Interviewer: The target here is the ribonuclease P protein component from Hydrogenibacillus, possibly just one domain of it, and the binder is an 87-residue minibinder.
Target sequence: MAVERLRKSDDFARVIENGRSVADGRLVLYYLRRDDGGPVRIGFSVGKKVGKAVVRNYYKRVLREIARKIADRFPPGVDVVVIARPSIRGSDFWAVDASFRRLAVRARLAEAAALFPPPGGPDG
Starting binder sequence: EEDEEDEEDEEFLKALVRVFKRYMKKYLKRNGMEQLELSDEFLESLDPNELEGMRQYVAGNGDAVVDSDPAFQQLIDVLKERAAAAQ

Predicted complex (target, then binder):
């Protein structure tokens, strides 16, 4: 099923306040299981300290693409908010992809075997 | 479009500030500092990741209060300076 976009302040606040988080140097992931068994919802934020609009939009596109690839592994009814930290600046797609996937495993949103295919395989 | 992308960032920041204020007001009340004002404009000027870290610190995540957090102490000092300047 399709992953829905989480966009509204009330939904962000609910996840921030009631959920849990994991982080590395590039990203923070907030996550919260809802009790409704509905679709996975994922929101994204890239703050102004990351850069000007074109840079921020690039990282938003990167994060959305990674989410599209991995969100079907997430539990149903989970809300996730992915936040870029200023230190993401300068990272290429693959560095961000590795960060997102590692954090998803740390959050127990997916298993490592599902997100990190064997070495030497094509990405994606 | 581009406006929608900035709108999501603004919505997240609004949410973060709202949650932060709720926890910070409780902390200030517990510590006899209710008079310190938490303006939205000031809080929105802070790095969102640092703001959330300070919220988690104030909420007692990790079960221990550590007064040695430099960012949190700097925030308290700034709030006290702003209150003094308003007099």
């Amino acid at each position: 099923m399709a992953v829905e976009r989480l966009r509204k302040s009330d939904d962000f606040a609910r996840v921030i306040e009631n959920g849990r988080s994991v982080a590395d140097g590039r990203l923070v992931l907030y996550y919260l299981r809802r009790d409704d068994g509905g679709p996975v919802r994922i929101g994204f934020s890239v703050g102004k300290k990351v850069g000007k609009a074109v840079v921020r939009n690039y990282y938003k596109r990167v994060l959305r693409e990674i989410a599209r690839k991995i969100a079907d592994r997430f539990p149903p009814g989970v809300d996730v908010v992915v936040i870029a930290r200023p230190s993401i600046r300068g990272s290429d797609f693959w560095a961000v992809d590795a960060s997102f996937r590692r954090l998803a495993v740390r959050a127990r949103l997916a298993e490592a075997a599902a997100l990190f295919p064997p070495p030497g395989g094509p990405d994606g | 479009e581009e406006d929608e992308e900035d709108e999501e960032d603004e919505e997240f920041l609004k949410a973060l500030v709202r949650v932060f204020k709720r926890y910070m007001k409780k902390y200030l009340k517990r510590n006899g500092m209710e008079q310190l004002e938490l303006s939205d404009e000031f809080l929105e000027s802070l790095d969102p990741n640092e703001l959330e870290g300070m919220r988690q610190y104030v909420a007692g995540n990790g079960d221990a209060v550590v007064d040695s957090d430099p960012a949190f102490q700097q925030l308290i000092d700034v709030l006290k300076e702003r209150a003094a300047a308003a007099q």
What is this target, and what does the site look like?

Designer: It is the protein partner of the RNA in ribonuclease P, the enzyme that trims precursor tRNAs. The site mixes three kinds of surface. Target residues S9, D10, F12, A13, I16 and E17 lie on one helical stretch, with greasy side chains and two acids. K48, K49, R56, K60 and R64 supply positive charge from helices, joined by R5 on a strand and R7 and R85 in loops. Strand residues S45, V81 and I83 complete the middle. The starting binder meets the site with an acidic front loop, a long helix 1, and residues around helix 3. Every structure here, and every gain, loss or tie, is a computed estimate, not a measurement.

Interviewer: Round 1 is V19Y, in helix 1 of the binder. How does it fare against the starting design, our first reference?

Designer: Predicted binding is reduced, so the reference stays. V19 rests against target A13, I16 and E17. With tyrosine there, the model no longer places the residue with confidence. A likely reason is size: the ring is much bulkier than valine in a spot lined by a small alanine.

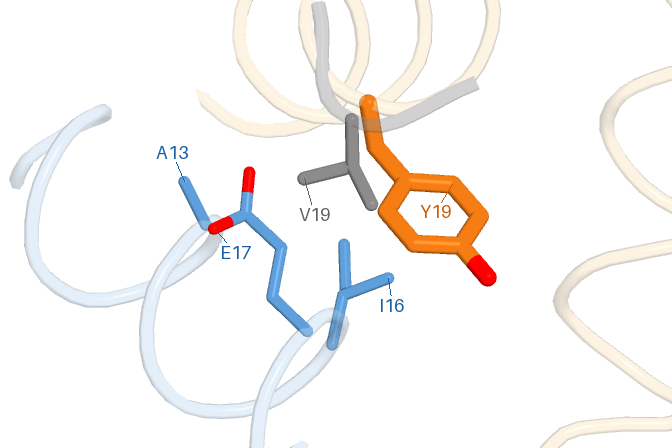
Round 1, V19Y: old side chain in gray, new one in orange, and target residues A13, I16 and E17 in blue. The close-ups each come from a single predicted structure, whose polar contacts are dashed; the text goes by what most predictions agree on, which may be fewer bonds.

Interviewer: Round 2 is F20Y, one position along the same helix. What does it do?

Designer: It is predicted to be neutral, and the reference is kept. Neither F20 nor Y20 holds a lasting contact with the target, which probably explains the tie. A few contacts appear elsewhere: binder P48 against target I83, N49 against R85, and a hydrogen bond from E52 to S21. They don't shift the prediction.

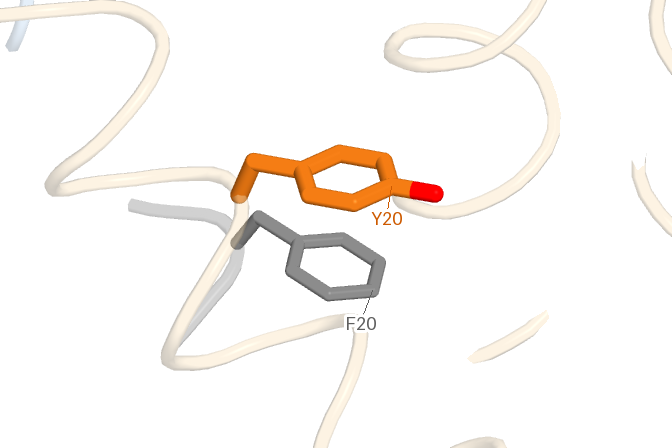
Round 2, F20Y: the old and new side chains, with no target residue close enough to draw.

Interviewer: Round 3 joins E8R, at the start of helix 1, with R55A in helix 3. And the result?

Designer: The pair is predicted to be deleterious; we stay with the reference. E8 forms salt bridges with target R5 and R7, while R55 hydrogen-bonds to the backbone of I16. Neither replacement is confidently placed. Arginine at 8 probably puts positive charge against positive charge, but the two edits come together, so the blame can't be divided.

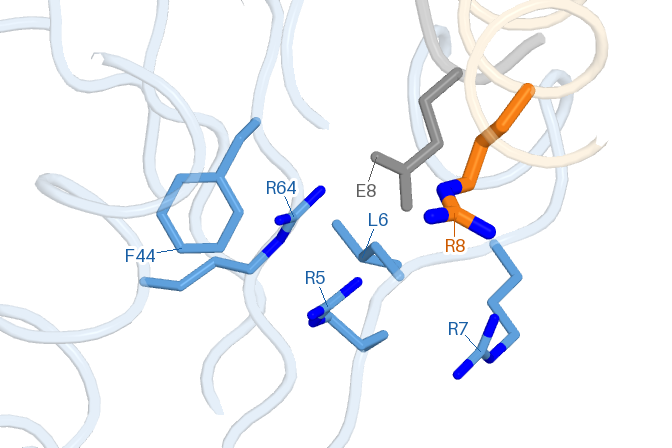
Round 3, E8R: the edited position with target residues R5, L6, R7, F44 and R64.

Interviewer: Round 4 is D6N, in the front loop. Does the charge matter there?

Designer: Apparently not much: predicted binding is unchanged, and D6 remains in the reference. D6 makes a salt bridge with target R56, whereas N6 has only loose proximity to R56, N57 and K60. V19 also loses its contact with target I16. Those changes look unfavorable on paper, and the contacts don't explain why they cost nothing.

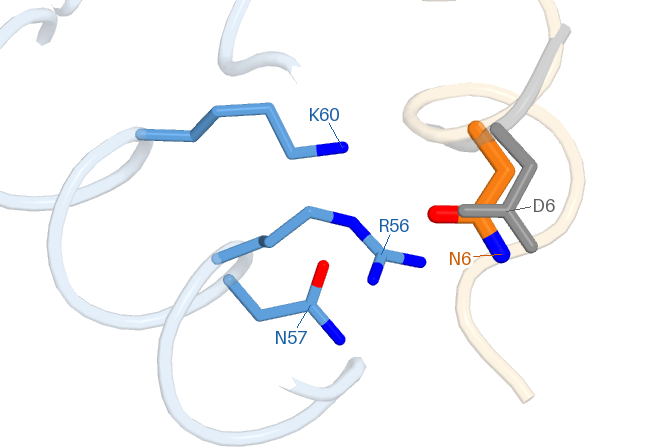
Round 4, D6N: the edited position with target residues R56, N57 and K60.

Interviewer: Round 5 is R18L+V19K, side by side in helix 1. What happens?

Designer: A large predicted loss, and the reference stands. R18 hydrogen-bonds to target S9, both side chain and backbone, and pairs with the acid D10. V19 has its contacts with A13, I16 and E17. After the edits, neither residue is placed confidently. Leucine cannot pair with an acid, and lysine brings charge to a partly greasy spot, so either change could plausibly hurt. The round doesn't separate them.

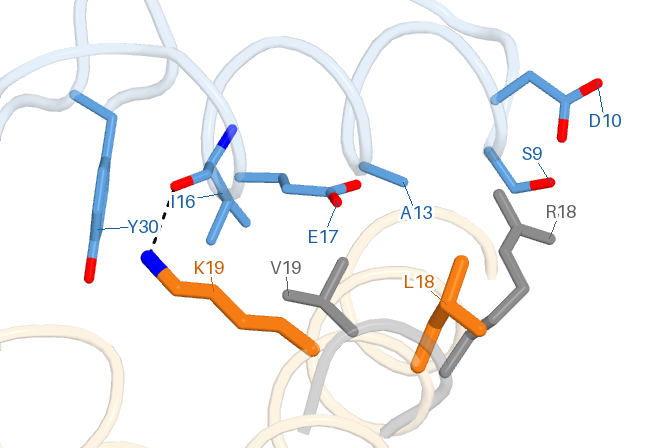
Round 5, R18L+V19K: both edited positions with target residues S9, D10, A13, I16, E17 and Y30.

Interviewer: Round 6 is L16T+R55K, one edit in helix 1 and one in helix 3.

Designer: Predicted binding comes out unchanged, so neither edit is carried forward. L16 rests against target I16, and T16 is only loosely near it. K55 keeps the hydrogen bond to the backbone of I16, adds one to the backbone of E17, and lies against E17. Elsewhere, E8 touches R5, L51 touches I16, and the backbone of binder S45 bonds to K49. A small loss at 16 may be offset by gains at 55, but that is only a guess.

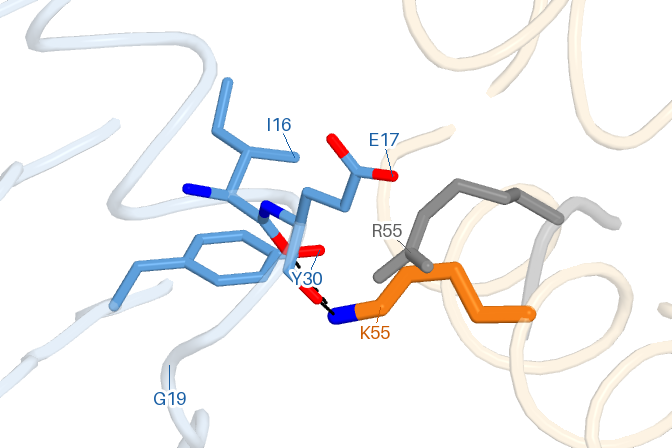
Round 6, R55K: the edited position with target residues I16, E17, G19 and Y30.

Interviewer: Round 7 trims two helix 1 side chains, E11D+A15G. Is there a cost?

Designer: Yes, the pair is expected to hurt, and the reference is unchanged. E11 hydrogen-bonds to the backbone of target S9 and lies against S9 and F12; A15 sits against S9, F12 and A13. The model has no confident placement for either replacement. Both new side chains are smaller, which may leave them short of the target, though the round can't say which matters more.

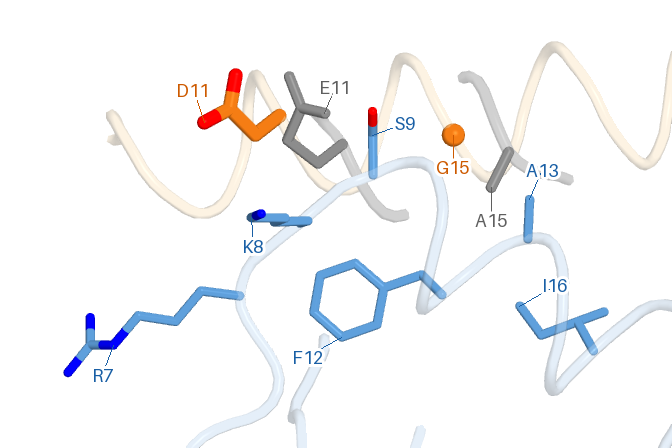
Round 7, E11D+A15G: both edited positions with target residues R7, K8, S9, F12, A13 and I16.

Interviewer: Round 8 returns to helix 1 with V19T. Threonine is close to valine in size, so does it pass?

Designer: No, it is predicted to be deleterious, and V19 stays in the reference. The contacts with target A13, I16 and E17 are again not confidently kept. Since threonine is about as large as valine, bulk alone can't account for this position; the added polarity is the likelier problem here.

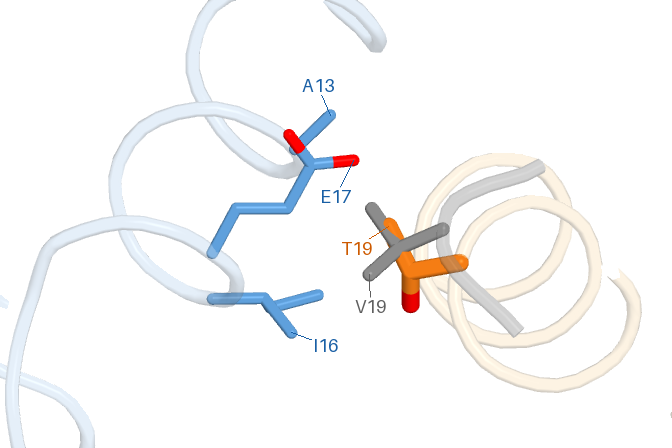
Round 8, V19T: the edited position with target residues A13, I16 and E17.

Interviewer: Round 9 puts histidine at the same place, V19H.

Designer: The predicted loss is large, and the reference holds. The valine's contacts with A13, I16 and E17 have no confident replacement. Histidine is both larger and more polar than valine, which fits the pattern of the other substitutions here.

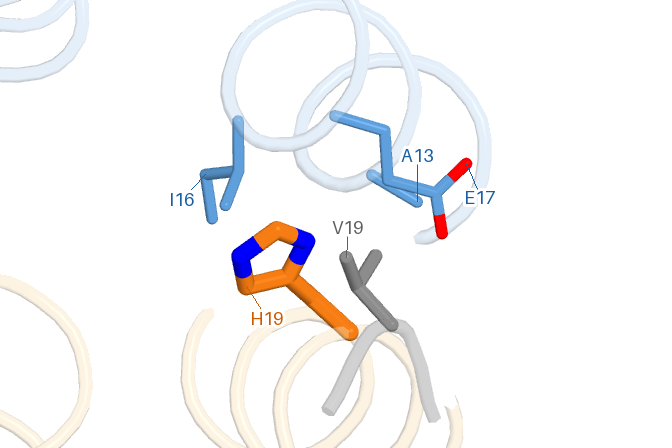
Round 9, V19H: the edited position with target residues A13, I16 and E17.

Interviewer: Round 10 is D9E+R55K, so R55K comes back with a different partner.

Designer: This pair is predicted to be beneficial, and both edits enter the reference. D9 hydrogen-bonds to target S45 and to the backbone of V46, with a salt bridge to K60. E9 keeps both hydrogen bonds and lies against S45, but the K60 bridge is gone. K55 again reaches the backbones of I16 and E17. Binder D47 also pairs with R85, P48 meets V28, and the backbone of S45 bonds to K49. The longer acid may fit better, but the credit is shared: R55K was neutral alongside L16T, and D9E has not been tried alone.

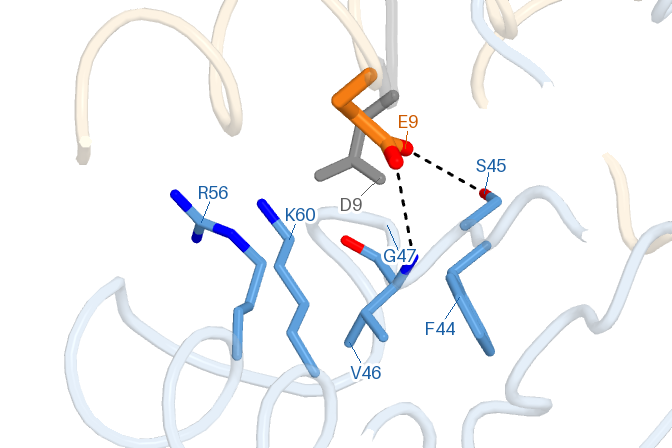
Round 10, D9E: the edited position with target residues F44, S45, V46, G47, R56 and K60.

Interviewer: Round 11 is V65E, in helix 4, on the new reference. Does a residue there matter?

Designer: It seems to, since predicted binding is reduced and the edit is dropped. Neither V65 nor E65 holds a lasting contact with the target, yet the whole pose shifts. The backbone bond from A15 to S9, the contact of Y23 with E17, and the backbone bond from S45 to K49 all disappear. Swapping a greasy residue for a charged one may disturb the binder itself, but the contacts can't show that.

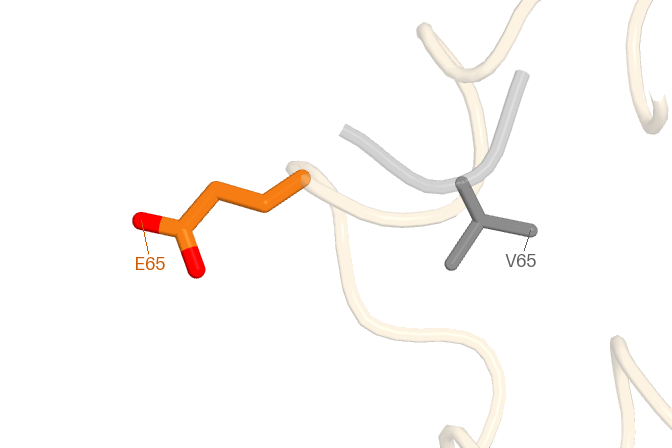
Round 11, V65E: the old binder laid onto the new pose, with no target residue close enough to draw.

Interviewer: Round 12 is E5L+L16K, in the front loop and helix 1.

Designer: A predicted gain, and both edits join the reference. E5 has salt bridges with target R5 and R64; L5 gives those up and rests against K48. L16 has no lasting contact in this reference, and K16 comes only loosely near I16. The bigger change is at binder D3, which gains a backbone bond to K48, a hydrogen bond to the backbone of A53 and a salt bridge with R56. Those new contacts may outweigh the lost ones, but neither edit can claim the gain alone.

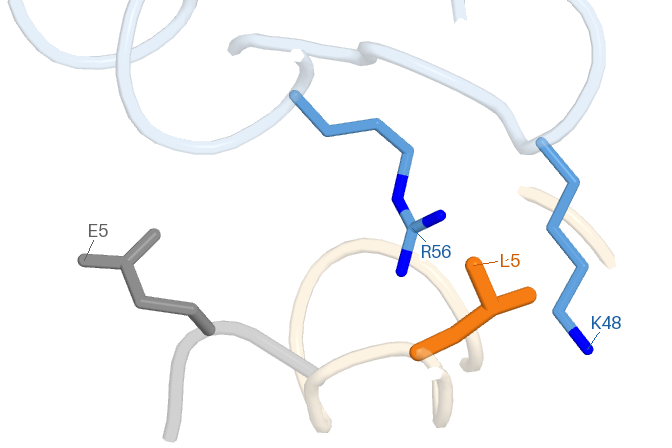
Round 12, E5L: the old binder laid onto the new pose, with target residues K48 and R56.

Interviewer: Round 13 is R30E, a charge reversal in helix 1.

Designer: It makes no predicted difference, and R30 stays. Neither side chain keeps a contact with the target, so even a reversed charge probably has little to act on.

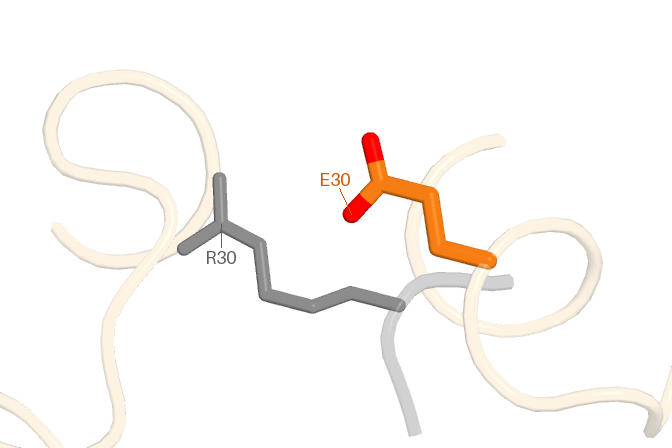
Round 13, R30E: the old and new side chains, with no target residue close enough to draw.

Interviewer: Round 14 is E9Q+E11D, two gentle-looking changes in helix 1.

Designer: Gentle or not, they are expected to hurt, and the reference keeps both glutamates. Q9 still bonds to S45 and the backbone of V46, and adds the backbone of F44. D11 still lies against S9 and F12, but its side chain no longer bonds to the S9 backbone; its own backbone bonds to S9 instead. E8 loses touch with R5, while R22 gains contact with E17. Most contacts survive, so they explain little. The lost negative charge at 9, near a basic surface, is one possible factor.

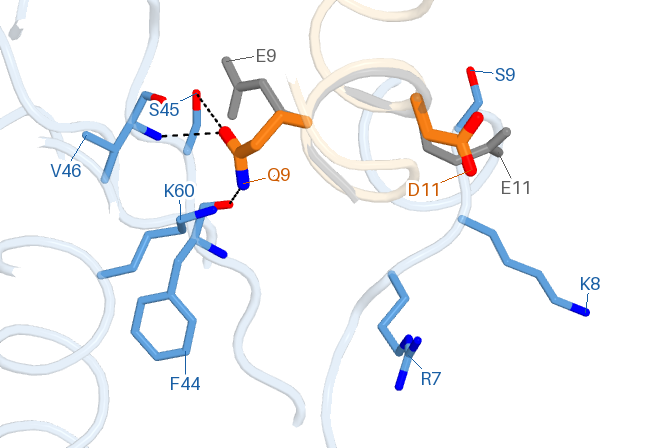
Round 14, E9Q+E11D: both edited positions with target residues R7, K8, S9, F44, S45, V46 and K60.

Interviewer: Round 15 is E9N+Y23L, again in helix 1.

Designer: Predicted binding falls, and the reference is untouched. N9 keeps the hydrogen bond to S45 but loses the one to the V46 backbone, perhaps because its side chain is shorter as well as uncharged. L23 has no lasting contact, whereas Y23 rests against E17. All three D3 contacts vanish too. New salt bridges from D6 to R56 and E8 to K60, plus F12 against I16, don't make up for it. The two edits can't be told apart.

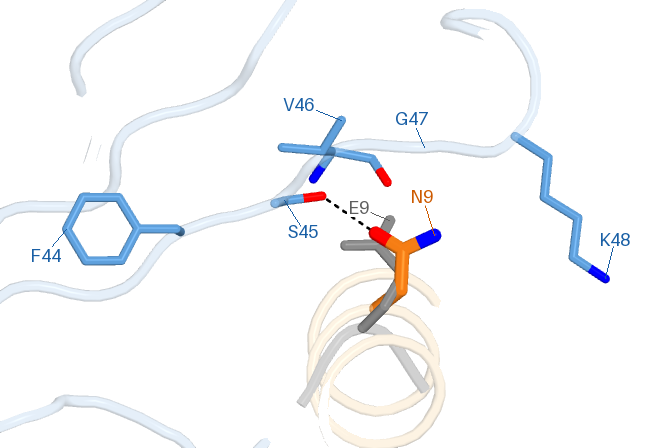
Round 15, E9N: the edited position with target residues F44, S45, V46, G47 and K48.

Interviewer: Round 16 is E11G+R22F, also both in helix 1.

Designer: These are predicted to be deleterious together, so they go no further. G11 keeps only a backbone bond to S9, without the side-chain bond or the contact with F12. F22 has no lasting contact, where R22 pairs with the acid E17. A15 also loses S9, and P48 loses V28. Glycine has no side chain to offer and phenylalanine no charge, so either could contribute.

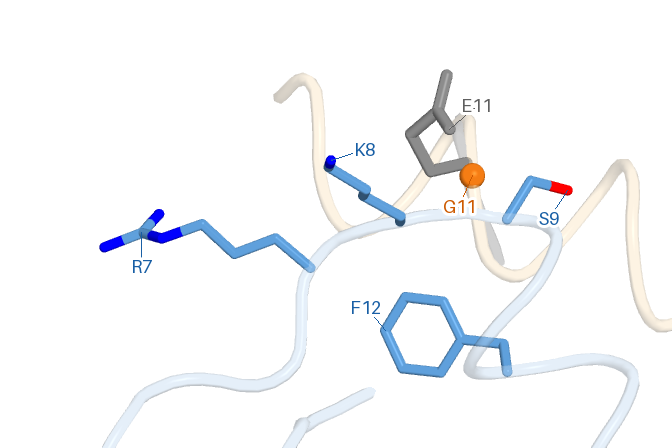
Round 16, E11G: the edited position with target residues R7, K8, S9 and F12.

Interviewer: Round 17 is N49D, a single edit in helix 3.

Designer: It is predicted to be beneficial and becomes part of the reference. N49 is only loosely near target A23 and R85, while D49 forms a salt bridge with R85. Opposite charges are the natural explanation, and here no second edit shares the credit. Binder D47 switches its salt bridge from R85 to K49, and F12 gains contact with I16.

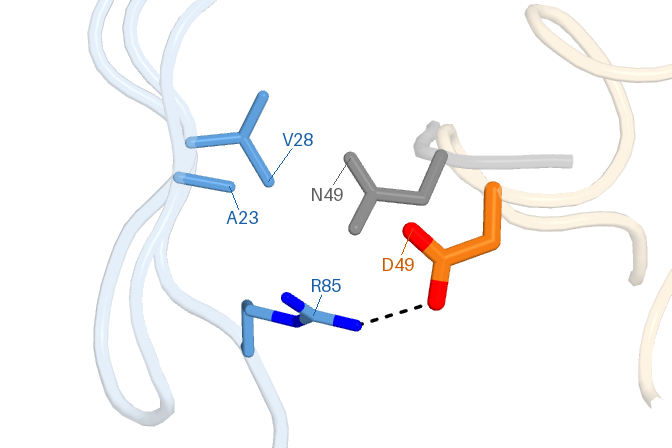
Round 17, N49D: the edited position with target residues A23, V28 and R85.

Interviewer: Where does that leave the design overall?

Designer: The reference after N49D is the overall best, with a large predicted gain over the start. It carries E5L, D9E, L16K, N49D and R55K.
Final binder sequence: EEDELDEEEEEFLKAKVRVFKRYMKKYLKRNGMEQLELSDEFLESLDPDELEGMKQYVAGNGDAVVDSDPAFQQLIDVLKERAAAAQ

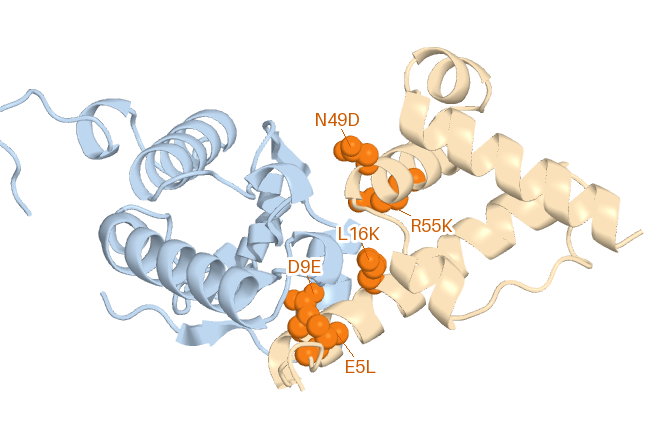
The whole final complex, target in pale blue and binder in pale orange, with the side chains that differ from the start as orange spheres.

Interviewer: So what does this target want from a binder?

Designer: The predictions favor matching each patch with its own chemistry. Along helix 1, position 19 wants valine: tyrosine, threonine and histidine each lose alone, and lysine loses beside R18L. Bulk and polarity both look unwelcome against A13 and I16. F12 supplies more greasy contact, with target F12, I16, V81 and I83, though it is never varied.

Acids suit the basic surface. Glutamate is favored at 11, where aspartate and glycine lose, and at 9, where glutamine and asparagine lose, though always in pairs. Aspartate at 49, facing R85, has the clearest support. An acid at 8 also looks sensible against R5, R7 and R64, since arginine there loses, but only alongside R55A. More acid is not always better: E5L belongs to a winning pair, and D6N is neutral.

Basic side chains belong opposite the target's own acids: R18 by D10, R22 by E17. Lysine at 55 reaches the backbones of I16 and E17 and is in the best design, with its share of the gain unsettled. Positions 20 and 30 tolerate the single changes tried, and 16 seems flexible in its pairs. What the predictions advise against is a polar or bulky residue at 19, trimming 11, and assuming that a residue without target contacts, such as V65, is free to change.